Biochemist: The target is the flagellar FliJ protein from Permianibacter aggregans.

Target sequence: MNRSERMAPIAKMAGQQKQQAARQLGDARASVAAENKRLEELIQYKQEYLADFQRRGRAGLAGLALQQFQSFITQLDRAIAQQRDRLKGAEQHVSRQVHHYRQRSGKAIALDNAVEQMKKNESAARDKREQASTDELSARQSTLKRQG

Starting minibinder: DASEEVREVARSGDDPELLAGAFEAAFDPDASRSVLEAFIPVLERRREETDDDDEKFLYRMALRPLRFKARRAP

A model of the two together, with the target as the first chain:
Amino acid sequence: MNRSERMAPIAKMAGQQKQQAARQLGDARASVAAENKRLEELIQYKQEYLADFQRRGRAGLAGLALQQFQSFITQLDRAIAQQRDRLKGAEQHVSRQVHHYRQRSGKAIALDNAVEQMKKNESAARDKREQASTDELSARQSTLKRQG
Amino acid sequence: DASEEVREVARSGDDPELLAGAFEAAFDPDASRSVLEAFIPVLERRREETDDDDEKFLYRMALRPLRFKARRAP
């Protein structure tokens, strides 16, 4: 019908896309928190296992058992390294989602402002037409009374 | 199925293969509850059966993160 009525669904869609981007950003941030917690847990385990090994004192571990412990620590170090990479990837994903959210938010705000301005212009134009019609009727009535 | 292959190590692996599989499962962020539950009772039984203090130590090391992780896997 008028411009604001035709644009309103487009602005609504942009608002919905902004909300979706906000949820995606929230999910990305939750993933960073989860990956960081997993990293902290792995580091804690390593610290505890090394402390437990030291507390065995001079008895230590013999032969094959020592090799298995060393292999275990090597695997844990590898898991820590892999978890650091996962955390880095999650942090990079947050950065991308912040950029995506900013783009969607900017578009939604711009379209909301445009629709509001169109409504103001349309309302002002309508009021002008109504005032001109009222003024014409009043002038006509005033002319008729003086003739009479 | 990678999960079934890991469960088979728990069922039939010798001590070095069992411990290696258990350590890997303990620190695999994607390990399923069924994989974790395949290792726990086997390690508990082996820990009880052995008189070797070094083996008891290694089984205890593996069981701790497995039990913690299994409780948190819904």
């Amino acid at each position: 019908m008028n411009r604001s009525e035709r644009m309103a669904p487009i602005a609504k869609m942009a608002g919905q896309q902004k909300q979706q981007a906000a949820r995606q950003l929230g999910d990305a941030r939750a993933s960073v928190a989860a990956e960081n917690k997993r990293l902290e847990e792995l580091i804690q385990y390593k610290q505890e296992y090394l402390a437990d090994f030291q507390r065995r004192g001079r008895a230590g571990l013999a032969g094959l058992a020592l090799q298995q412990f060393q292999s275990f620590i090597t695997q844990l170090d590898r898991a820590i390294a892999q978890q650091r990479d996962r955390l880095k990837g999650a942090e990079q994903h947050v950065s991308r989602q912040v950029h995506h959210y900013r783009q969607r938010s900017g578009k939604a705000i711009a379209l909301d402002n445009a629709v509001e301005q169109m409504k103001k212009n349309e309302s002002a134009a309508r009021d002008k037409r109504e005032q001109a019609s009222t003024d014409e009727l009043s002038a006509r009535q005033s002319t008729l009374k003086r003739q009479g | 199925d990678a999960s079934e292959e890991v469960r088979e190590v728990a069922r039939s692996g010798d001590d070095p293969e069992l411990l290696a599989g258990a350590f890997e499962a303990a620190f695999d962020p994607d390990a399923s509850r069924s994989v974790l539950e395949a290792f726990i009772p086997v390690l508990e039984r082996r820990r009880e059966e052995t008189d070797d203090d070094d083996e008891k130590f290694l089984y205890r090391m593996a069981l701790r993160p497995l039990r913690f992780k299994a409780r948190r896997a819904p």

Structural biologist: Every structure and binding effect here comes from computational prediction rather than measurement.

Biochemist: Pro16→Gly in the binder: good idea or bad idea?

Structural biologist: Neither, really; predicted binding holds about steady. Pro16, in helix 2, only grazes target Gln68, as does glycine, so there seems little to lose. Binder Pro29 picks up a contact with target Arg86, but the starting design remains the running best.

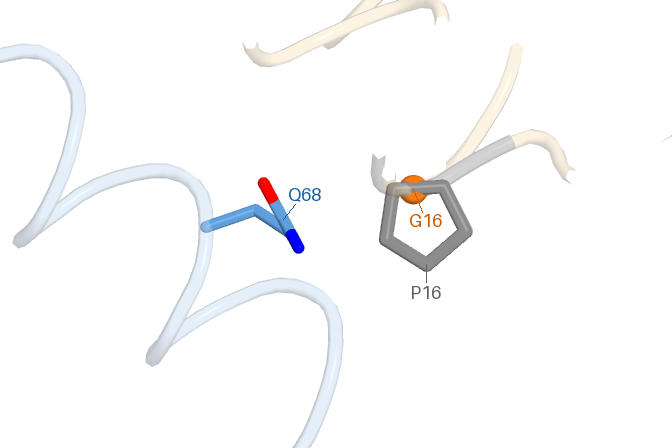
Pro16→Gly beside target Gln68, with the old side chain gray, the new one orange and target residues blue. Each close-up shows one of several predicted models, with close polar atoms joined by dashes; the description keeps to bonds found in a majority of the models.

Biochemist: Characterise the effect of Asp54→Phe + Leu58→Glu.

Structural biologist: Very unfavourable: predicted binding suffers badly, and no reliable pose emerges. In helix 4, Asp54 forms a salt bridge with target Arg56 and hydrogen-bonds to the backbone of Ala62, while Leu58 rests against target Ala65, Gln68 and Phe69. Removing a paired charge and putting another on a largely nonpolar patch could both hurt.

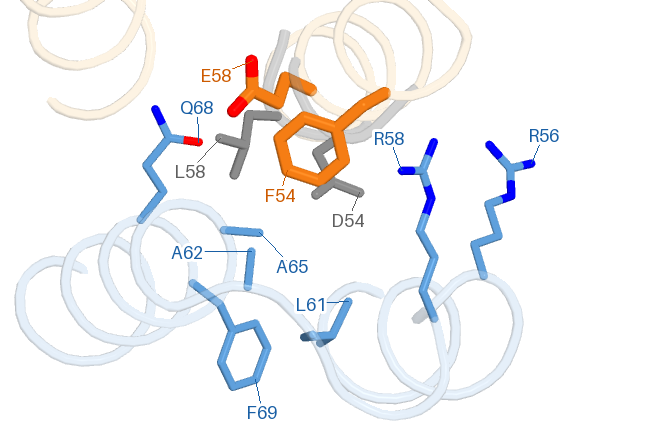
Asp54→Phe + Leu58→Glu near target Arg56, Ala62, Ala65 and Phe69.

Biochemist: Claim: Leu19→Glu + Phe27→Tyr + Asp53→Asn + Arg72→Lys beats the running best. Agree or disagree?

Structural biologist: Disagree; it is predicted to bind far worse, with no dependable placement. Binder Phe27 sits among target Leu42, Phe72, Leu76 and Ala79, where a hydroxyl may lack a partner. Binder Arg72 pairs with target Glu41, as lysine might too, and Leu19 and Asp53 make only glancing contact. No single culprit can be named.

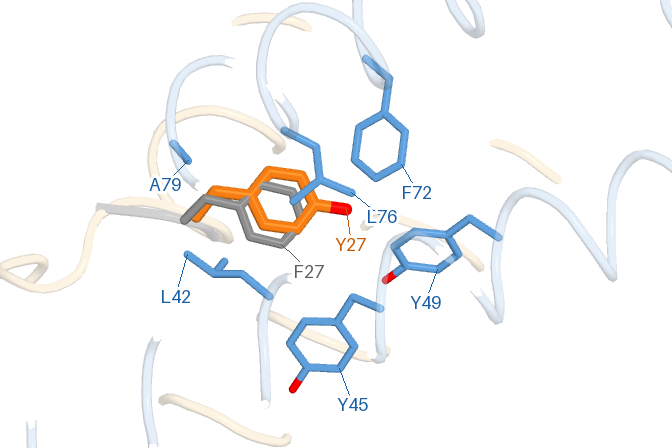
Phe27→Tyr, overlaid on the earlier pose, near target Leu42, Phe72 and Leu76.

Biochemist: Does Asp54→Tyr + Phe68→Met disrupt association with the target?

Structural biologist: Yes, severely in the prediction, leaving the pose uncertain. Tyrosine cannot replace Asp54's salt bridge to target Arg56. That makes a lost charge the common suspect for both Asp54 mutations, though this candidate also changes binder Phe68, which leans on target Glu41.

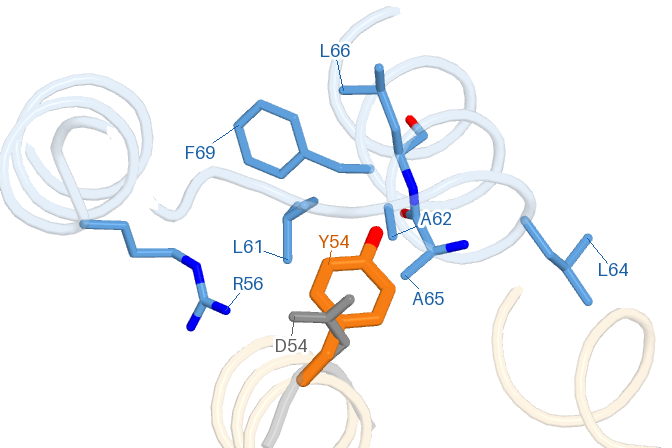
Asp54→Tyr, overlaid on the earlier pose, near target Arg56, Leu61 and Ala62.

Biochemist: Asp15→Glu + Phe23→Tyr + Asp53→His + Phe57→Tyr: good idea or bad?

Structural biologist: Bad idea; predicted binding drops, and the docking is unsettled. Binder Phe23 meets target Phe72, and Phe57 nestles among target Asp52, Phe53, Arg56, Leu61 and Phe69. Added hydroxyls may be costly to bury there. The two binder aspartates make little or no contact, though their mutations could still matter.

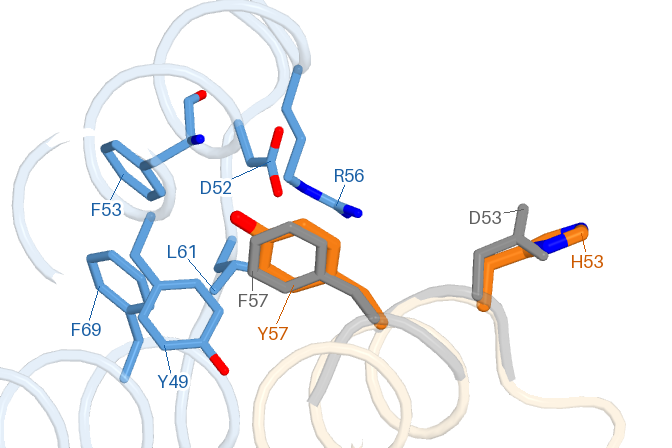
Phe57→Tyr + Asp53→His near target Phe53, Arg56 and Phe69.

Biochemist: What is the effect of Leu19→Ser + Phe57→Pro + Leu58→Phe + Pro65→Leu?

Structural biologist: Strongly unfavourable for predicted binding, with no credible complex. Proline removes Phe57's well-surrounded ring and may distort helix 4. The candidate also enlarges neighbouring Leu58, shrinks Leu19 and replaces Pro65, which lies against target Tyr45 and Tyr49, so the blame cannot be apportioned.

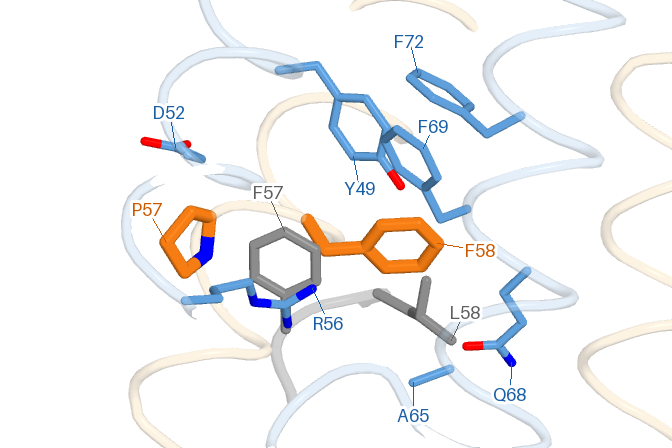
Leu58→Phe + Phe57→Pro near target Arg56, Ala65 and Phe69.

Biochemist: Claim: Phe23→Leu + Phe27→Leu makes a better binder. Agree?

Structural biologist: Agree, it is predicted to bind better, and becomes the running best. Leu23 keeps target Phe72 and adds Gln75. Leu27 retains only Leu76 of the old ring's partners, but gains a backbone hydrogen bond with target Arg38. Binder Leu19 now settles onto target Gln68 and Phe72, suggesting that the smaller pair lets helix 2 seat more snugly.

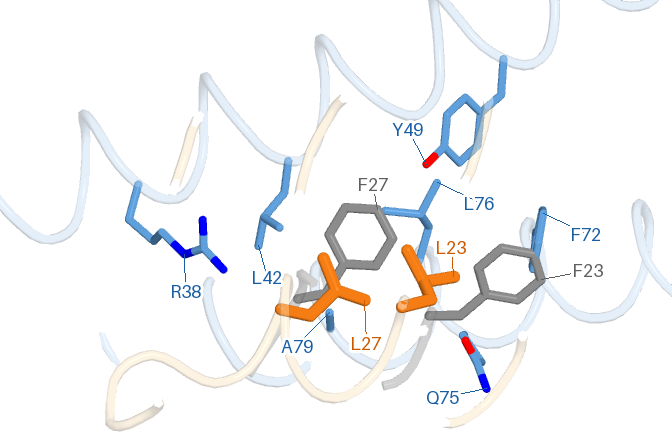
Phe27→Leu + Phe23→Leu near target Arg38, Phe72, Gln75 and Leu76.

Biochemist: Does Leu19→Thr disrupt association?

Structural biologist: Yes, predicted association weakens. Threonine still touches target Phe72 but loses Gln68, and new contacts from binder Leu27 and Phe68 do not compensate. Since this mutation stands alone, position 19 itself matters, probably through leucine's reach and nonpolar shape.

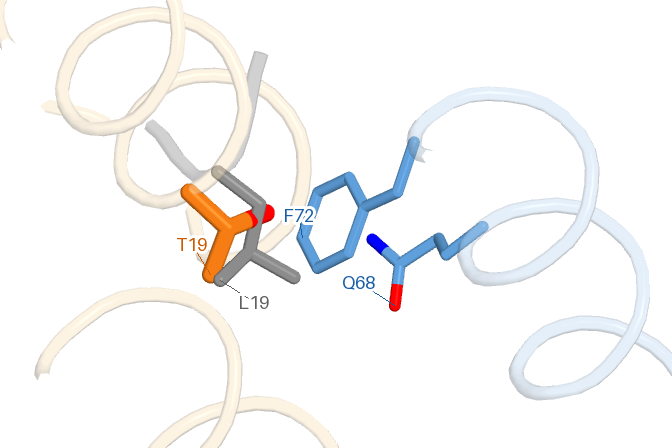
Leu19→Thr beside target Gln68 and Phe72.

Biochemist: Is Pro16→Thr + Glu24→Tyr a good idea?

Structural biologist: No, predicted binding falls. Thr16 gains a hydrogen bond to target Gln68, while Tyr24 only brushes target Gln75, as the glutamate does. These contacts leave the decline unexplained; an extra hydrogen bond is no guarantee of improvement.

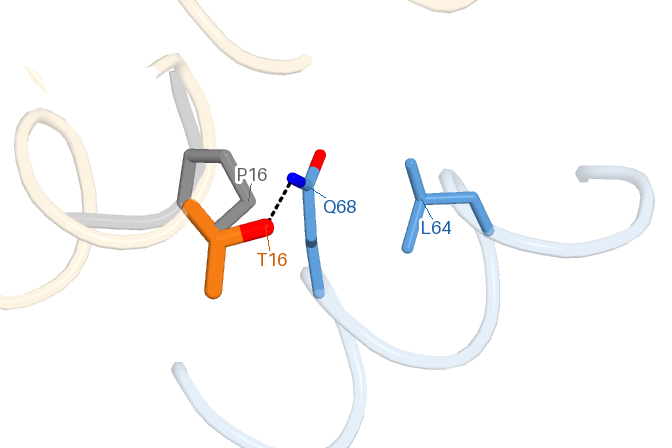
Pro16→Thr near target Leu64 and Gln68.

Biochemist: Characterise Arg64→Ala + Phe68→Trp.

Structural biologist: Very unfavourable: modelled binding falls sharply, without a trustworthy pose. Binder Arg64 forms salt bridges with target Glu48 and Asp52, both impossible for alanine. That is a plausible cause, although tryptophan also adds bulk where Phe68 just skims target Glu41 and Tyr45.

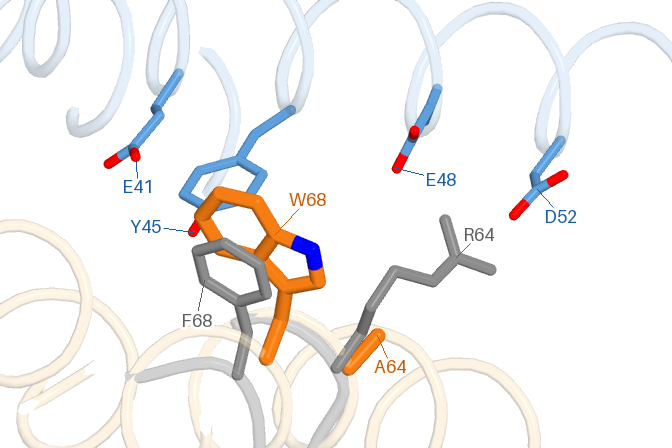
Phe68→Trp + Arg64→Ala near target Glu41, Tyr45, Glu48 and Asp52.

Biochemist: Claim: Leu19→Tyr + Glu24→Pro + Leu27→Met + Arg64→Leu improves on the running best. Agree?

Structural biologist: Disagree; it is expected to bind worse. Tyr19 loses target Phe72, and Met27 exchanges target Arg38 and Leu76 for Ala79. Binder Leu64 finds target Tyr49 but gives up both salt bridges, and proline at 24 may strain helix 2. Any of these could contribute.

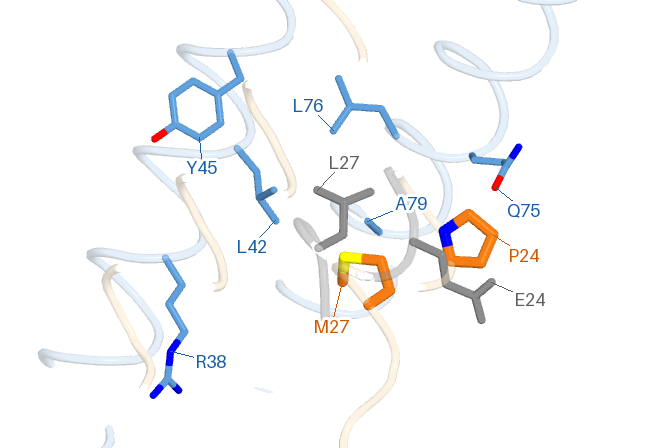
Leu27→Met + Glu24→Pro near target Arg38, Gln75, Leu76 and Ala79.

Biochemist: Does Met61→Leu disrupt association?

Structural biologist: No, predicted association is greatly strengthened, making this the running best. Like methionine, binder Leu61 fits against target Tyr49, Phe69 and Phe72, with a backbone hydrogen bond to Tyr49. It also reaches target Asp52, and binder Leu27 gains target Gln75. A branched, less flexible side chain probably fills this aromatic pocket better.

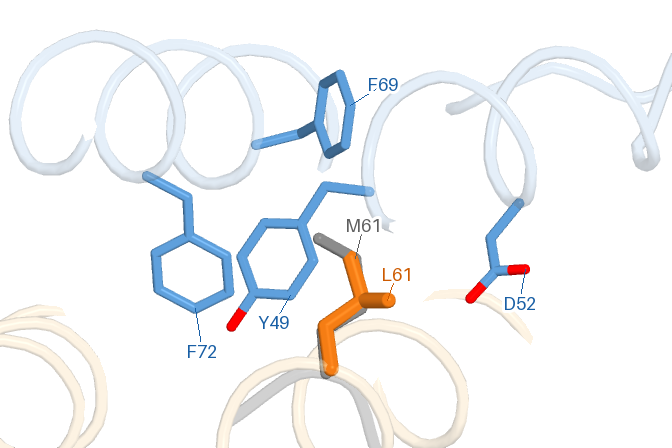
Met61→Leu among target Tyr49, Asp52, Phe69 and Phe72.

Biochemist: Pro16→Phe + Leu19→Ala + Leu61→Gly + Arg72→Leu: good idea or bad?

Structural biologist: Bad idea; predicted binding plunges and no pose is convincing. Glycine would empty the aromatic pocket, alanine shortens Leu19's reach toward target Gln68 and Phe72, and leucine cannot keep Arg72's salt bridge with target Glu41. With added bulk at binder position 16 too, the causes are entangled.

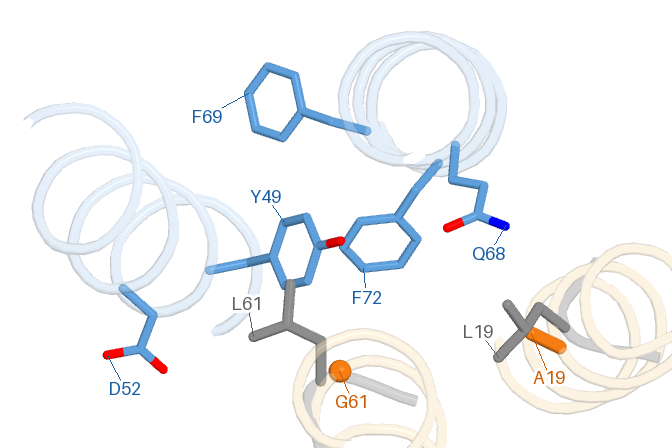
Leu61→Gly + Leu19→Ala near target Tyr49, Gln68, Phe69 and Phe72.

Biochemist: How would you characterise Leu27→Ile + Leu58→Gln?

Structural biologist: Highly unfavourable in the prediction, with the binder's placement in doubt. Leu58 now covers target Ala65, Gln68, Phe69 and Phe72, a surface likely to suit polar glutamine poorly. Isoleucine branches closer to the backbone and may not match Leu27's fit against target Gln75, Leu76 and Ala79.

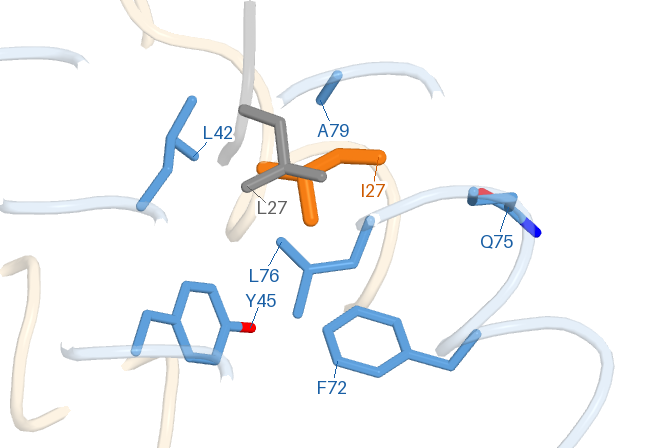
Leu27→Ile near target Gln75, Leu76 and Ala79.

Biochemist: Claim: Pro16→Leu + Asp54→Gln is the better binder. Agree or disagree?

Structural biologist: Disagree; it is predicted to bind far worse, with no secure pose. Glutamine can hydrogen-bond but has no charge to pair with target Arg56. That fits the other Asp54 mutations, although enlarging Pro16 beside target Gln68 may contribute.

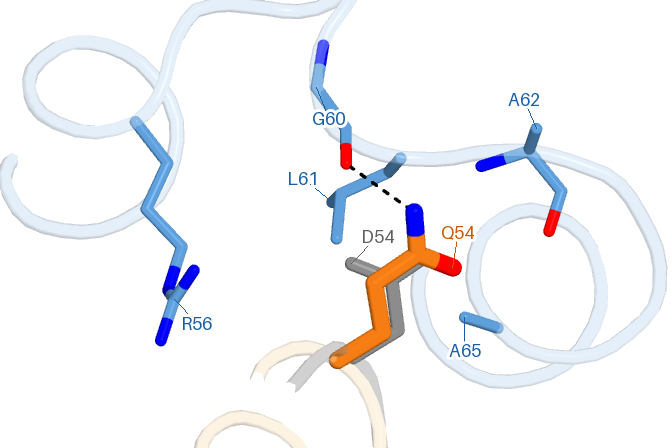
Asp54→Gln near target Arg56, Leu61 and Ala62.

Biochemist: Does Glu8→Arg + Ala20→Asp + Ala26→Gly + Phe68→Lys disrupt association?

Structural biologist: No, association is predicted to improve, and all four carry into the running best. Ala20 offers only a backbone hydrogen bond to target Gln75, whereas Asp20 hydrogen-bonds with target Gln68, Ser71 and Gln75. Position 68 shifts from target Glu41 to Tyr45, and binder Leu27 trades target Gln75 for Leu42. Arg8 and Gly26 make no steady contact. The polar network is an appealing explanation, but no candidate isolates it.

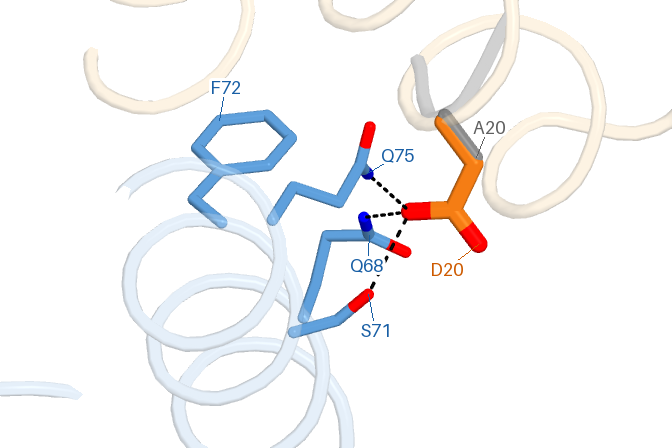
Ala20→Asp beside target Gln68, Ser71 and Gln75.

Biochemist: Pro29→Val + Pro65→Lys: good idea or bad?

Structural biologist: Bad idea; predicted binding drops steeply, and the pose becomes unreliable. Pro29, in a loop, rests on target Arg38, and Pro65, in helix 4, on target Tyr45. Replacing them may alter the local backbone as well as those compact contacts.

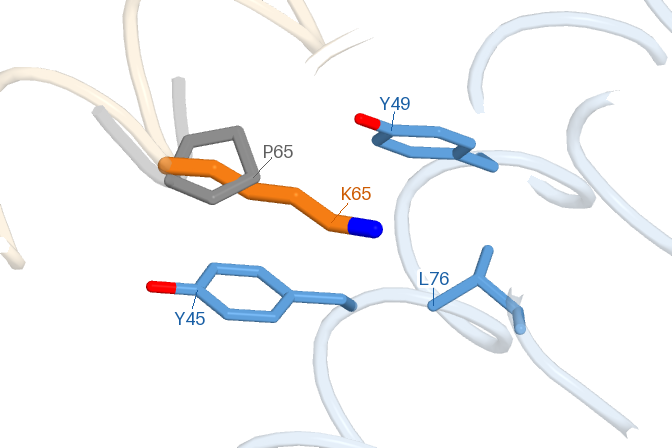
Pro65→Lys, overlaid on the earlier pose, near target Tyr45 and Tyr49.

Biochemist: Characterise Leu19→Ile + Asp20→Leu + Asp54→Phe + Leu61→Trp.

Structural biologist: Very unfavourable: computed binding suffers heavily, with no well-defined complex. The candidate removes Asp20's side-chain hydrogen bonds and Asp54's salt bridge, and reshapes Leu19. Tryptophan may also overfill the pocket between target Tyr49, Phe69 and Phe72.

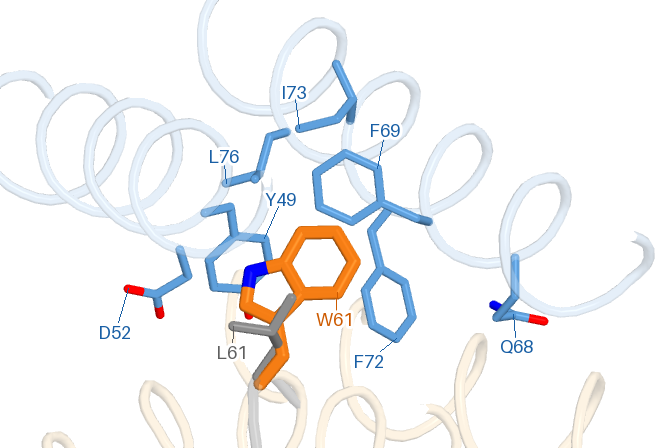
Leu61→Trp, overlaid on the earlier pose, near target Tyr49, Phe69 and Phe72.

Biochemist: Claim: Leu19→Met + Ala38→Leu + Leu66→Ala + Lys68→Thr beats the running best. Agree?

Structural biologist: Disagree; it is predicted to bind far worse. Met19 keeps target Gln68 and Phe72, and Thr68 keeps target Tyr45, but hydrogen bonds from binder Asp20 to Gln68 and from the Glu24 backbone to Gln75 disappear. That hardly explains so large a fall. Binder positions 38 and 66 make no steady target contact, so they might act through the fold.

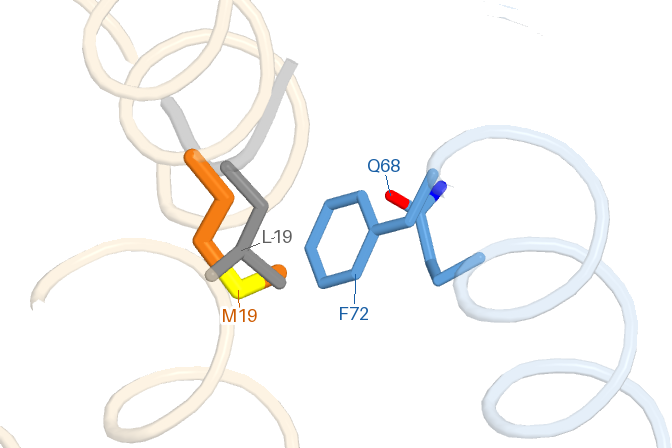
Leu19→Met beside target Gln68 and Phe72.

Biochemist: Which design comes out best overall?

Structural biologist: The one carrying Glu8→Arg + Ala20→Asp + Phe23→Leu + Ala26→Gly + Phe27→Leu + Met61→Leu + Phe68→Lys. It has a confidently modelled interface and is predicted to bind far better than the start.

Its sequence: DASEEVRRVARSGDDPELLDGALEAGLDPDASRSVLEAFIPVLERRREETDDDDEKFLYRLALRPLRKKARRAP

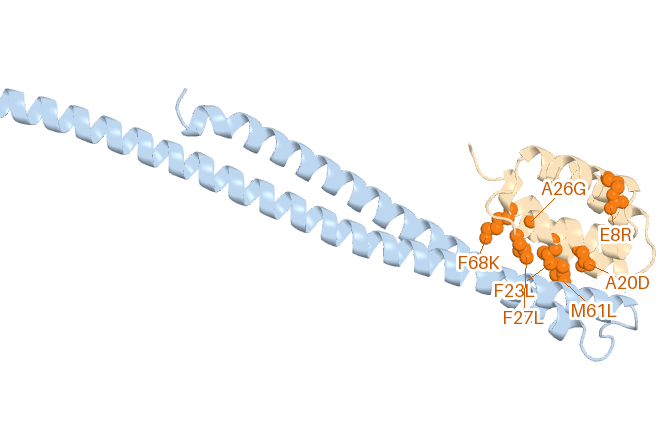
The whole final complex, target pale blue and binder pale orange, with side chains that differ from the start as orange spheres.

Biochemist: So what does this target want from a binder?

Structural biologist: The predictions favour a nonpolar centre presented by helices 2 and 4. Binder leucines at 19, 23, 58 and 61 surround target Phe72, Leu27 covers target Leu42 and Leu76, and Phe57 meets target Phe53 and Phe69. Single mutations give the firmest evidence: leucine over methionine at 61, and over threonine at 19.

Around that centre, they favour matched polar partners: binder Asp54 for target Arg56, Arg60 and Arg64 for the acidic patch at Asp52 and Glu48, Arg72 for Glu41, and Asp20 for Gln68, Ser71 and Gln75. They argue against uncharged replacements at 54 and 64, polar or oversized side chains in the centre, and replacing the prolines at 29 and 65, though those cautions rest largely on combined mutations.